Researcher: How does a binder grip a surface that mixes proline, tyrosine and valine with exposed backbone and charged lysines? That is the problem at this site on a peptidase C39-like domain-containing protein from Bacillus sp. RO1.

The target is: MLGYKGQLSSADGSYAGITAPYDYVTDRYGTGWSLKSSKYVSYVPALLQSNFTGGPDNCTITSLTAVFKHYQSVGYSRIPSNVTTIYNDVRTIALKHGYKDSGGTPPTKISTIAKEVWAKYGYTSGNSSSLYVWSWSDFKRESDNNRPYLINMANGYYKNHTVTAIGYLSYGKSGRSDVNLIQVRDNWTTSTRYIDKNAFSCCGSITRIYP

The starting 94-residue minibinder is: MSKFEELTNRKNFYIFKLGYIAQQIEEELKKQEKKNPKIVKLLKKVLDKVDESIEIIDWYFDNEPKDLDELEKHANYAEKMAKKYLKEFEKLIS

A model of the two together, with the target as the first chain:
């Protein structure tokens, strides 16, 4: 019955994200939840990090590629339209900031890489910042402004991994705090995945990338 | 999980912890900036030390470890500094 969706998502302690959000909410928090609000950020491609040269630890630069492709799609036309071109540009910059194909991206350099990608394409006002201390409003604000962003995790749904956040589902129930699920592109699959904001531990960051 | 993966995960965990500590100090500086100049000065010193430690860890990324022993040295440094500066910060705000 409900267990088949819970088993596929591995709702408790899943490292591959949630695939069935309402079933997850019901399984973990009980019945009676309704979708209170939602947001989806369009034009963020579902990239597979294994499709690019360089790796296997290229999750962060794959997420950066998806973010800049989004910006190209919404009108930042100096960004190349070809995803592989964007990826190679991002990787070239990341290699100058301690990225290794086997070893990954230094978490403290992610915003610097993003700023240099903006500058490479002539967007000198383009910016980036990382937050290590956050509230739900920090996640919600990015999606509400139609901005994809990075979630960088040491542990949780994804271990030592970067995913691209592309929206949220907020479930409400009278007398209870909201359950906030973040919709992600996980660089491992093309399917829709979610993480429960309240179920991943500290010791991560989000990286904002904005014009 | 391989030893390489274990050490890499531990290093990254404490790098994120250092970032967390730095931002907690920055938030406290905003709260104290008009109230207590002595605490502001001490908090800025701890923040400078945290930033120096992050720069050292960034250098470790720029200079890929030769072997697991060197990777463990990097992870141990990140852990030591994160624990040290958390204690220093907490002492200042207690």
């Amino acid at each position: 019955m409900l267990g088949y969706k819970g088993q596929l998502s591995s709702a408790d302690g899943s490292y591959a994200g949630i695939t069935a959000p309402y079933d997850y909410v019901t399984d973990r928090y009980g019945t009676g939840w309704s979708l209170k609000s939602s947001k989806y950020v369009s034009y963020v491609p579902a990239l597979l990090q294994s499709n690019f040269t360089g790796g296997p630890d290229n999750c962060t630069i794959t997420s950066l590629t998806a973010v800049f492709k989004h910006y190209q799609s919404v009108g930042y036309s100096r960004i190349p339209s070809n995803v592989t071109t964007i990826y190679n540009d991002v990787r070239t910059i990341a290699l100058k900031h301690g990225y290794k194909d086997s070893g990954g991206t230094p978490p403290t350099k992610i915003s610097t890489i993003a700023k240099e990608v903006w500058a490479k394409y002539g967007y000198t006002s383009g910016n980036s910042s990382s937050l290590y201390v956050w509230s739900w409003s920090d996640f919600k604000r990015e999606s509400d402004n139609n901005r994809p962003y990075l979630i960088n995790m040491a542990n949780g749904y994804y271990k030592n991994h970067t995913v691209t956040a592309i929206g949220y589902l907020s479930y409400g129930k009278s007398g209870r705090s909201d359950v906030n699920l973040i919709q992600v592109r996980d660089n491992w699959t093309t399917s829709t995945r979610y993480i429960d904001k309240n179920a991943f531990s500290c010791c991560g960051s989000i990286t904002r990338i904005y014009p | 999980m391989s030893k390489f993966e274990e050490l890499t995960n531990r290093k990254n965990f404490y790098i994120f912890k250092l970032g967390y500590i730095a931002q907690q100090i920055e938030e406290e500086l905003k709260k104290q900036e008009k109230k207590n100049p002595k605490i502001v000065k001490l908090l800025k010193k701890v923040l400078d030390k945290v930033d120096e430690s992050i720069e050292i860890i960034d250098w470790y990324f720029d200079n890929e470890p030769k072997d697991l022993d060197e990777l463990e040295k990097h992870a141990n440094y990140a852990e030591k500094m994160a624990k040290k500066y958390l204690k220093e910060f907490e002492k200042l705000i207690s």

Modeller: All structures and outcomes here are computed predictions, not measurements. Each trial makes substitutions in the binder and is compared with the reference, the best design so far.

Researcher: Binder F16, in helix 1, rests against target P107, Y132, N152, A154 and C203 through S205. Is F16→H bad news for binding?

Modeller: Yes, it's predicted to be bad news. The variant has no reliable placement on the target. Histidine's smaller, more polar ring probably fills this pocket less well.

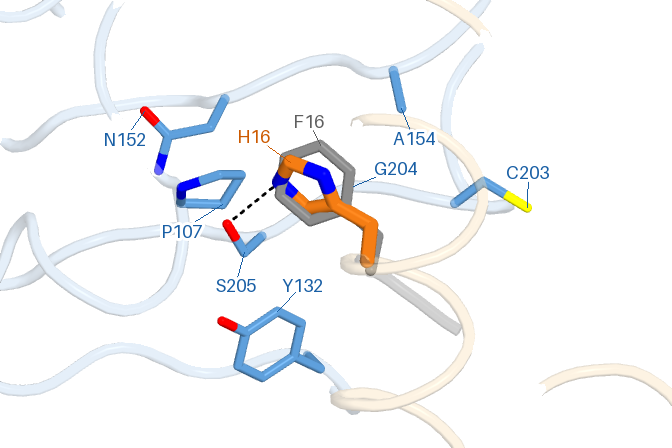
F16→H, with the old side chain gray, the new one orange, and target residues including P107, Y132 and C203 blue. In every panel, a dashed line is a polar contact in that particular model; some don't hold up in repeat predictions, and the text doesn't count them.

Researcher: Also in helix 1, E5 has no steady contact, while Q23 hydrogen-bonds to the backbone of target S130, Y132 and V133. Would E5→Q/Q23→R hurt how the binder sticks?

Modeller: Yes, it's predicted to hurt, leaving the bound arrangement uncertain. Arginine may not reproduce glutamine's backbone bonds, though either substitution could contribute.

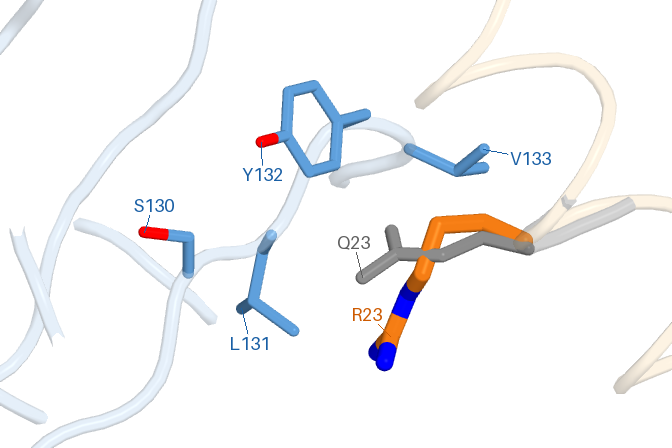
Q23→R, overlaid on the reference pose, beside target S130 through V133.

Researcher: Would Q23→H alone, replacing that backbone-bonding amide, help or hurt the interaction?

Modeller: Hurt, by prediction. No convincing complex emerges. Histidine can form hydrogen bonds, but its ring probably lacks glutamine's reach and geometry.

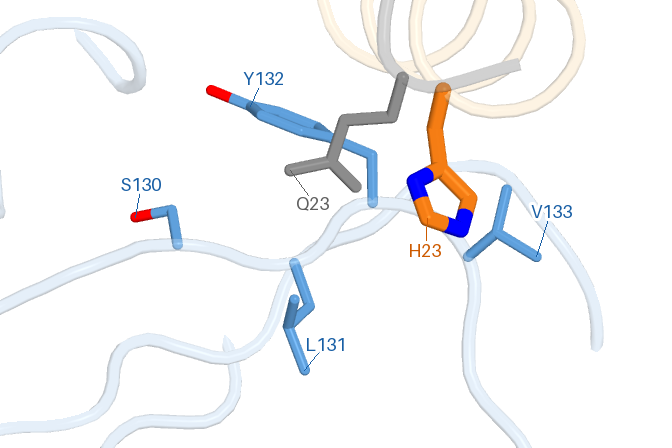
Q23→H beside target S130 through V133.

Researcher: Binder Q24 touches target V133. D58, in helix 2, hydrogen-bonds to target T108 and forms a salt bridge with target K109. Is Q24→H/D58→V harmful or helpful?

Modeller: Harmful, as modelled, with no dependable pose. Valine can make neither of aspartate's polar interactions, a plausible cause, although the histidine may matter too.

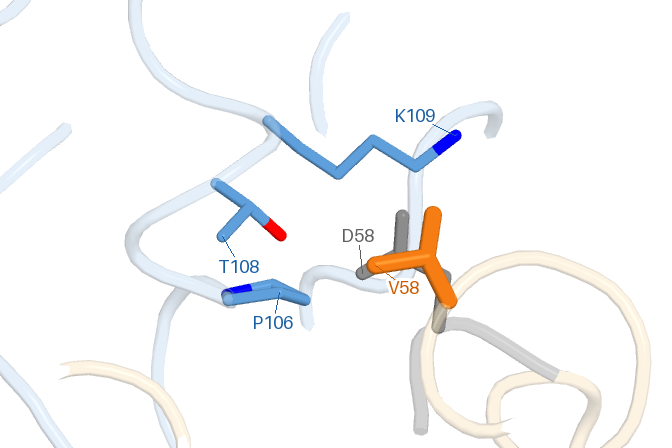
D58→V beside target P106, T108 and K109.

Researcher: F16→S/Y20→G changes the pocket residue and the tyrosine one turn along, which lies against target Y132 and V133. Is it affinity-enhancing, affinity-reducing or neutral?

Modeller: Affinity-reducing, in the prediction. The binder finds no clear position, probably because removing both rings strips away much of its packing surface. Glycine may also loosen the helix.

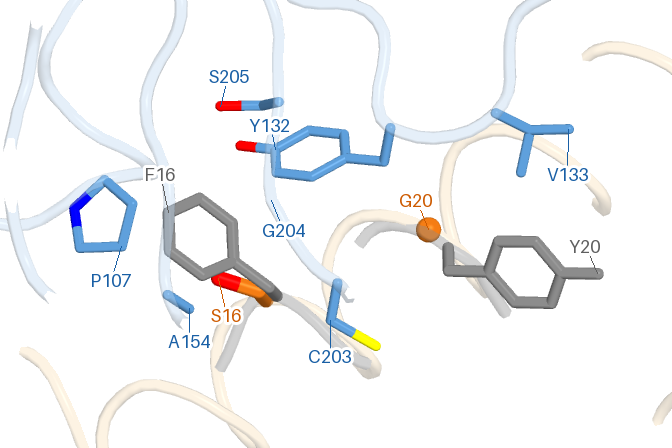
F16→S/Y20→G near target P107, Y132, V133 and C203.

Researcher: Should D58→A alone, changing the partner of target T108 and K109, be considered a downgrade?

Modeller: Yes, a predicted downgrade, with the docking unresolved. This isolates position 58 and suggests that the carboxylate's polar interactions matter.

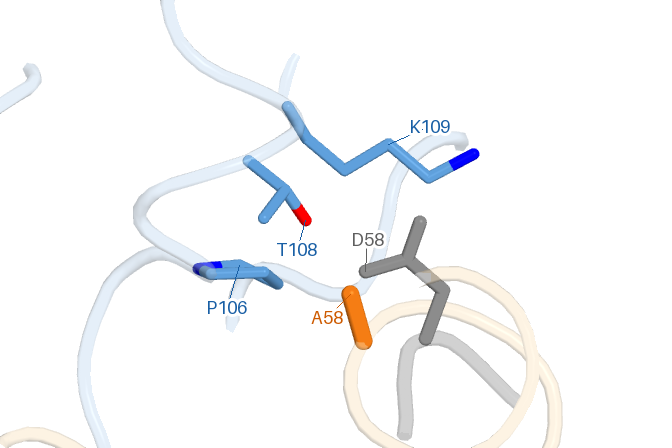
D58→A, overlaid on the reference pose, near target T108 and K109.

Researcher: Is F16→I, in the pocket by target P107 and Y132, bad news for binding?

Modeller: Yes, the prediction is bad news, and it gives no trustworthy contacts. Hydrophobicity alone seems insufficient, since a branched chain cannot copy a broad, flat ring.

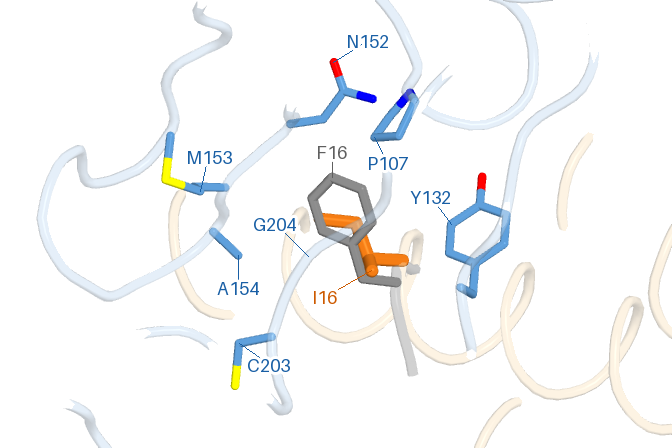
F16→I among target P107, Y132, N152 and C203.

Researcher: Binder D58 bonds to target T108 and K109, while binder D62 only grazes target H97, G98 and K100. Would D58→S/D62→V hurt how it sticks?

Modeller: Yes, it's expected to hurt, and the placement is doubtful. Serine offers a hydroxyl but is shorter and uncharged. That may explain it, though the valine's effect is not separated.

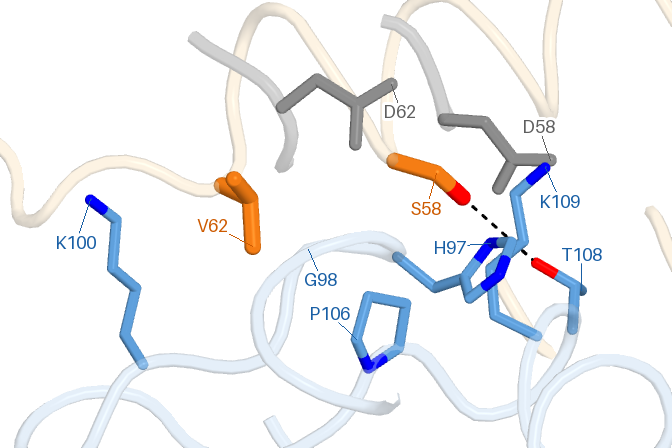
D58→S/D62→V near target H97, K100, T108 and K109.

Researcher: F16→V/K17→R alters the pocket residue and its neighbour, which brushes target C203. Would it help or hurt?

Modeller: It's predicted to hurt, with no settled binding mode. Valine likely leaves the pocket underfilled, and arginine's own effect is unknown.

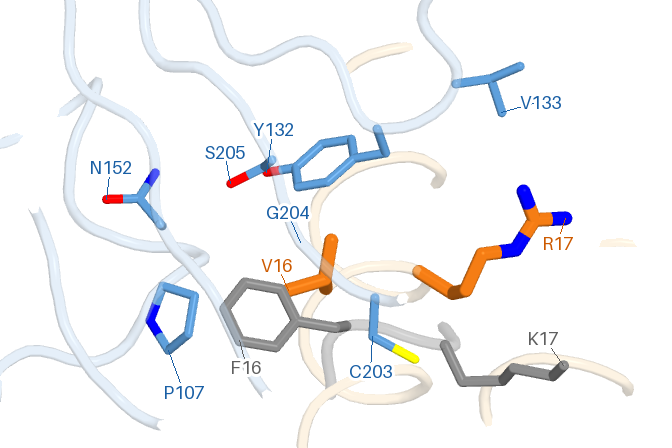
F16→V/K17→R near target P107, Y132 and C203.

Researcher: F16→N/F61→Q replaces the pocket ring and a helix 2 ring lying on target P106 and P107. Harmful or helpful?

Modeller: Harmful, as computed. The complex is poorly defined. Both substitutions put polar amides against nonpolar proline surface, so either could be responsible.

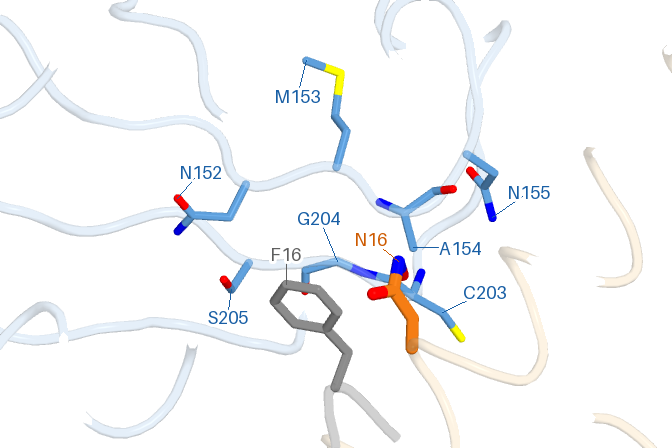
F16→N near target N152, A154 and C203.

Researcher: Binder N12, in helix 1, hydrogen-bonds to target N160, and F61 covers those target prolines. How would you classify N12→I/F61→M?

Modeller: As affinity-reducing, by prediction, without a credible pose. Isoleucine's side chain cannot hydrogen-bond, and methionine lacks a flat face for the prolines. Either loss might account for it.

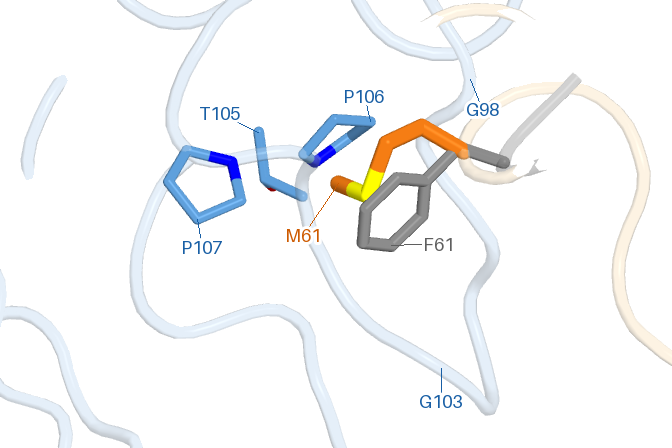
F61→M, overlaid on the reference pose, near target P106 and P107.

Researcher: Is D58→L, at the contact with target T108 and K109, a downgrade from the reference?

Modeller: Yes, a computed downgrade, with no firm placement. Leucine roughly matches aspartate's shape, suggesting that this position needs polarity or charge as well.

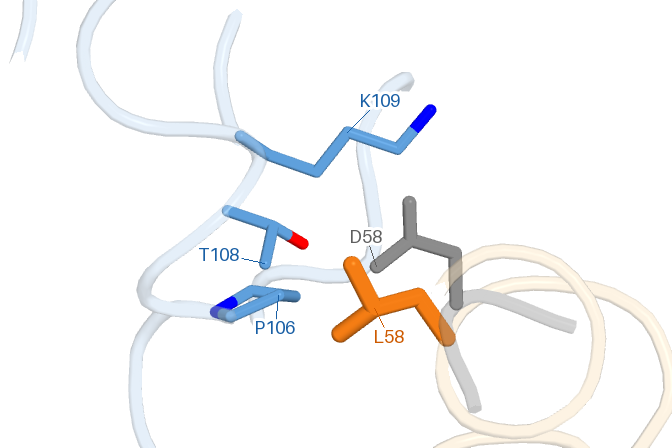
D58→L, overlaid on the reference pose, near target T108 and K109.

Researcher: Q23→R/D58→F changes both the amide bonded to the target backbone and the partner of target T108 and K109. Is that bad news?

Modeller: Yes, bad news for predicted binding. No reliable interface appears, plausibly because each helix loses a polar anchor.

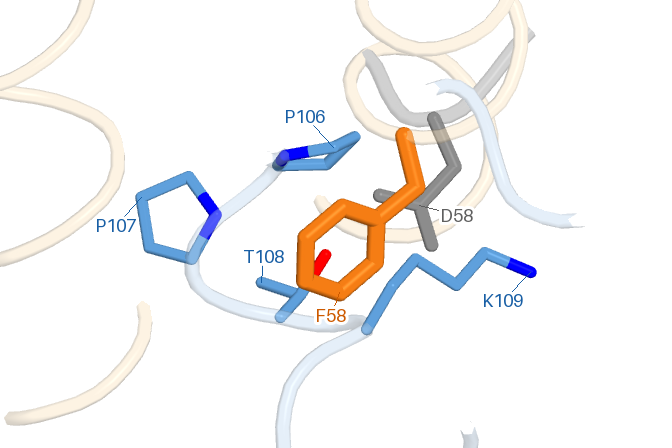
D58→F, overlaid on the reference pose, beside target P106 through K109.

Researcher: Binder Y20 leans on target Y132 and V133, and Q23 bonds to their backbone. Would Y20→A/Q23→L hurt how it sticks?

Modeller: Yes, it's predicted to hurt, so the starting design remains the reference. The pose is uncertain. Alanine presumably gives up packing, while leucine cannot satisfy the target's polar backbone.

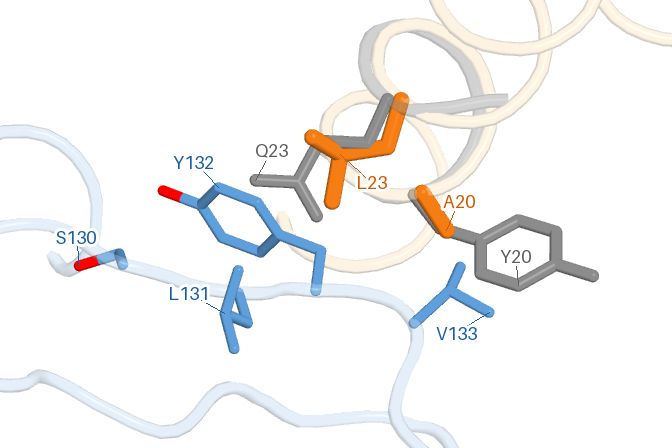
Y20→A/Q23→L beside target S130 through V133.

Researcher: Binder E27, further along helix 1, only skims target V133. Would E27→I help or hurt?

Modeller: It's predicted to help, and it joins the reference. I27 now sits against target V133. A branched hydrocarbon probably suits that valine better than a carboxylate, which is costly to shield from water.

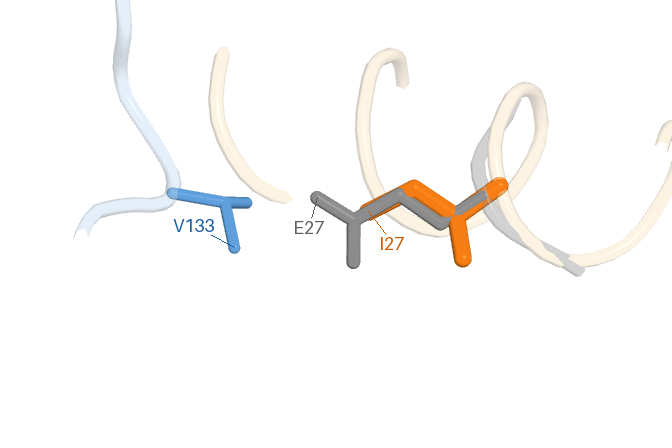
E27→I beside target V133.

Researcher: Binder G19, in helix 1, hardly reaches target Y132, and E64, in a loop, touches target K100. Is G19→L/E64→P harmful or helpful?

Modeller: Helpful, by a large predicted margin, and both carry forward. L19 nestles against target T108 and Y132, while P64 keeps the contact with target K100. Binder Q23 gains packing against target V133, and binder I54 loses its contact with target T108. Leucine may fill a gap and steady the helix, and proline may stiffen the loop, but their shares cannot be separated.

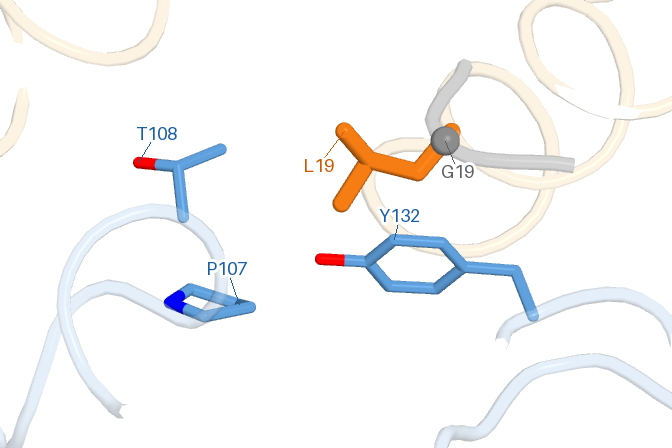
G19→L near target P107, T108 and Y132.

Researcher: F16→Y/Y20→H changes the pocket ring and the ring against target Y132 and V133. Should that be considered a downgrade?

Modeller: No, a predicted upgrade, and the new reference. Y16 keeps the pocket contacts except target N152, and H20 still meets target Y132 and V133. Binder L19 gains target P107, while binder Q24 loses target V133. Keeping rings at both positions probably preserves the packing, but the contacts don't clearly explain the gain.

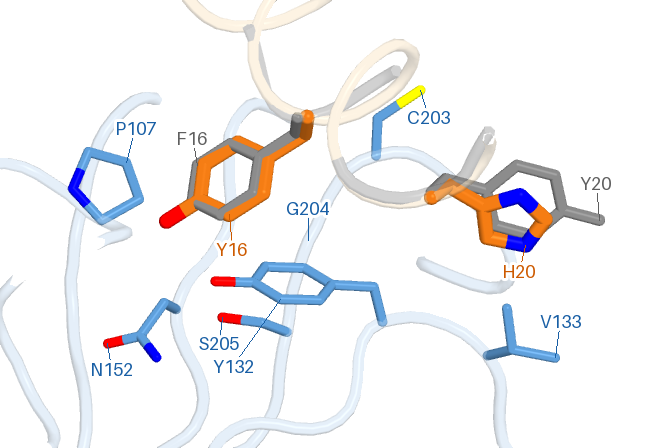
F16→Y/Y20→H near target P107, Y132, V133 and C203.

Researcher: Binder E6, in helix 1, has no lasting contact, while N12 touches and hydrogen-bonds to target N160. Is E6→R/N12→M bad news for binding?

Modeller: No, it's predicted to be good news, and both are kept. M12 lies against target P107 and N160, although binder positions 12 and 9 both lose hydrogen bonds to N160. R6 makes no steady contact. Flexible methionine may reach nonpolar surface in a way the earlier isoleucine cannot, but neither appears alone, and the charge reversal at position 6 could contribute.

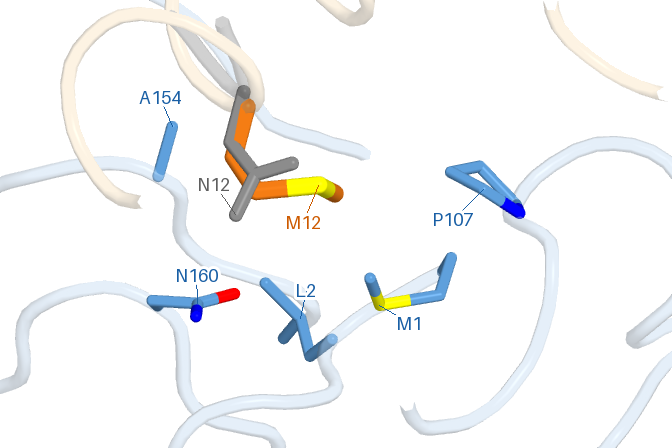
N12→M near target P107, A154 and N160.

Researcher: Which design is best overall?

Modeller: The one carrying E6→R/N12→M/F16→Y/G19→L/Y20→H/E27→I/E64→P. It is predicted to be far better than the start, with a confidently modelled interface.

Its sequence is: MSKFERLTNRKMFYIYKLLHIAQQIEIELKKQEKKNPKIVKLLKKVLDKVDESIEIIDWYFDNPPKDLDELEKHANYAEKMAKKYLKEFEKLIS

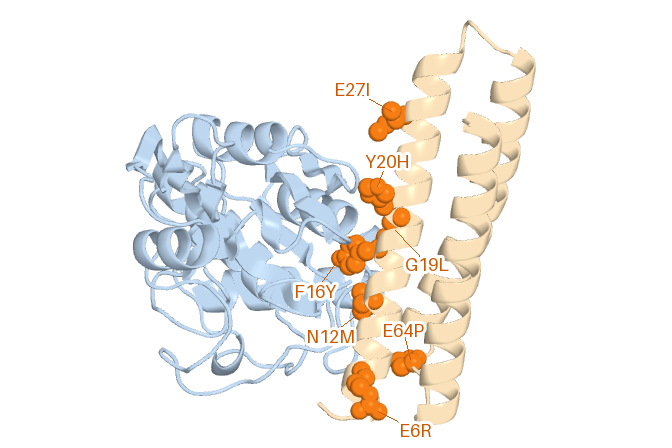
The final complex, with the target pale blue, the binder pale orange, and side chains that differ from the start as orange spheres.

Researcher: What does this target want from a binder?

Modeller: The predictions favor a six-membered aromatic ring, phenylalanine or tyrosine, at binder position 16, in the pocket around target P107, Y132 and C203. They also favor glutamine at 23 for the target backbone and aspartate at 58 for target T108. The final model keeps that T108 hydrogen bond but not the salt bridge to target K109.

Around these anchors, they favor nonpolar packing, most clearly isoleucine at 27 against target V133. Binder L19, M12, P64 and rings at 20 and 61 belong to the favored interface too, though their evidence comes from paired substitutions.

They argue against histidine, aliphatic or small polar residues at 16, against replacing the amide at 23, and against nonpolar residues at 58. The favored binder keeps its pocket ring and polar anchors, and adds packing where it previously only brushes the target.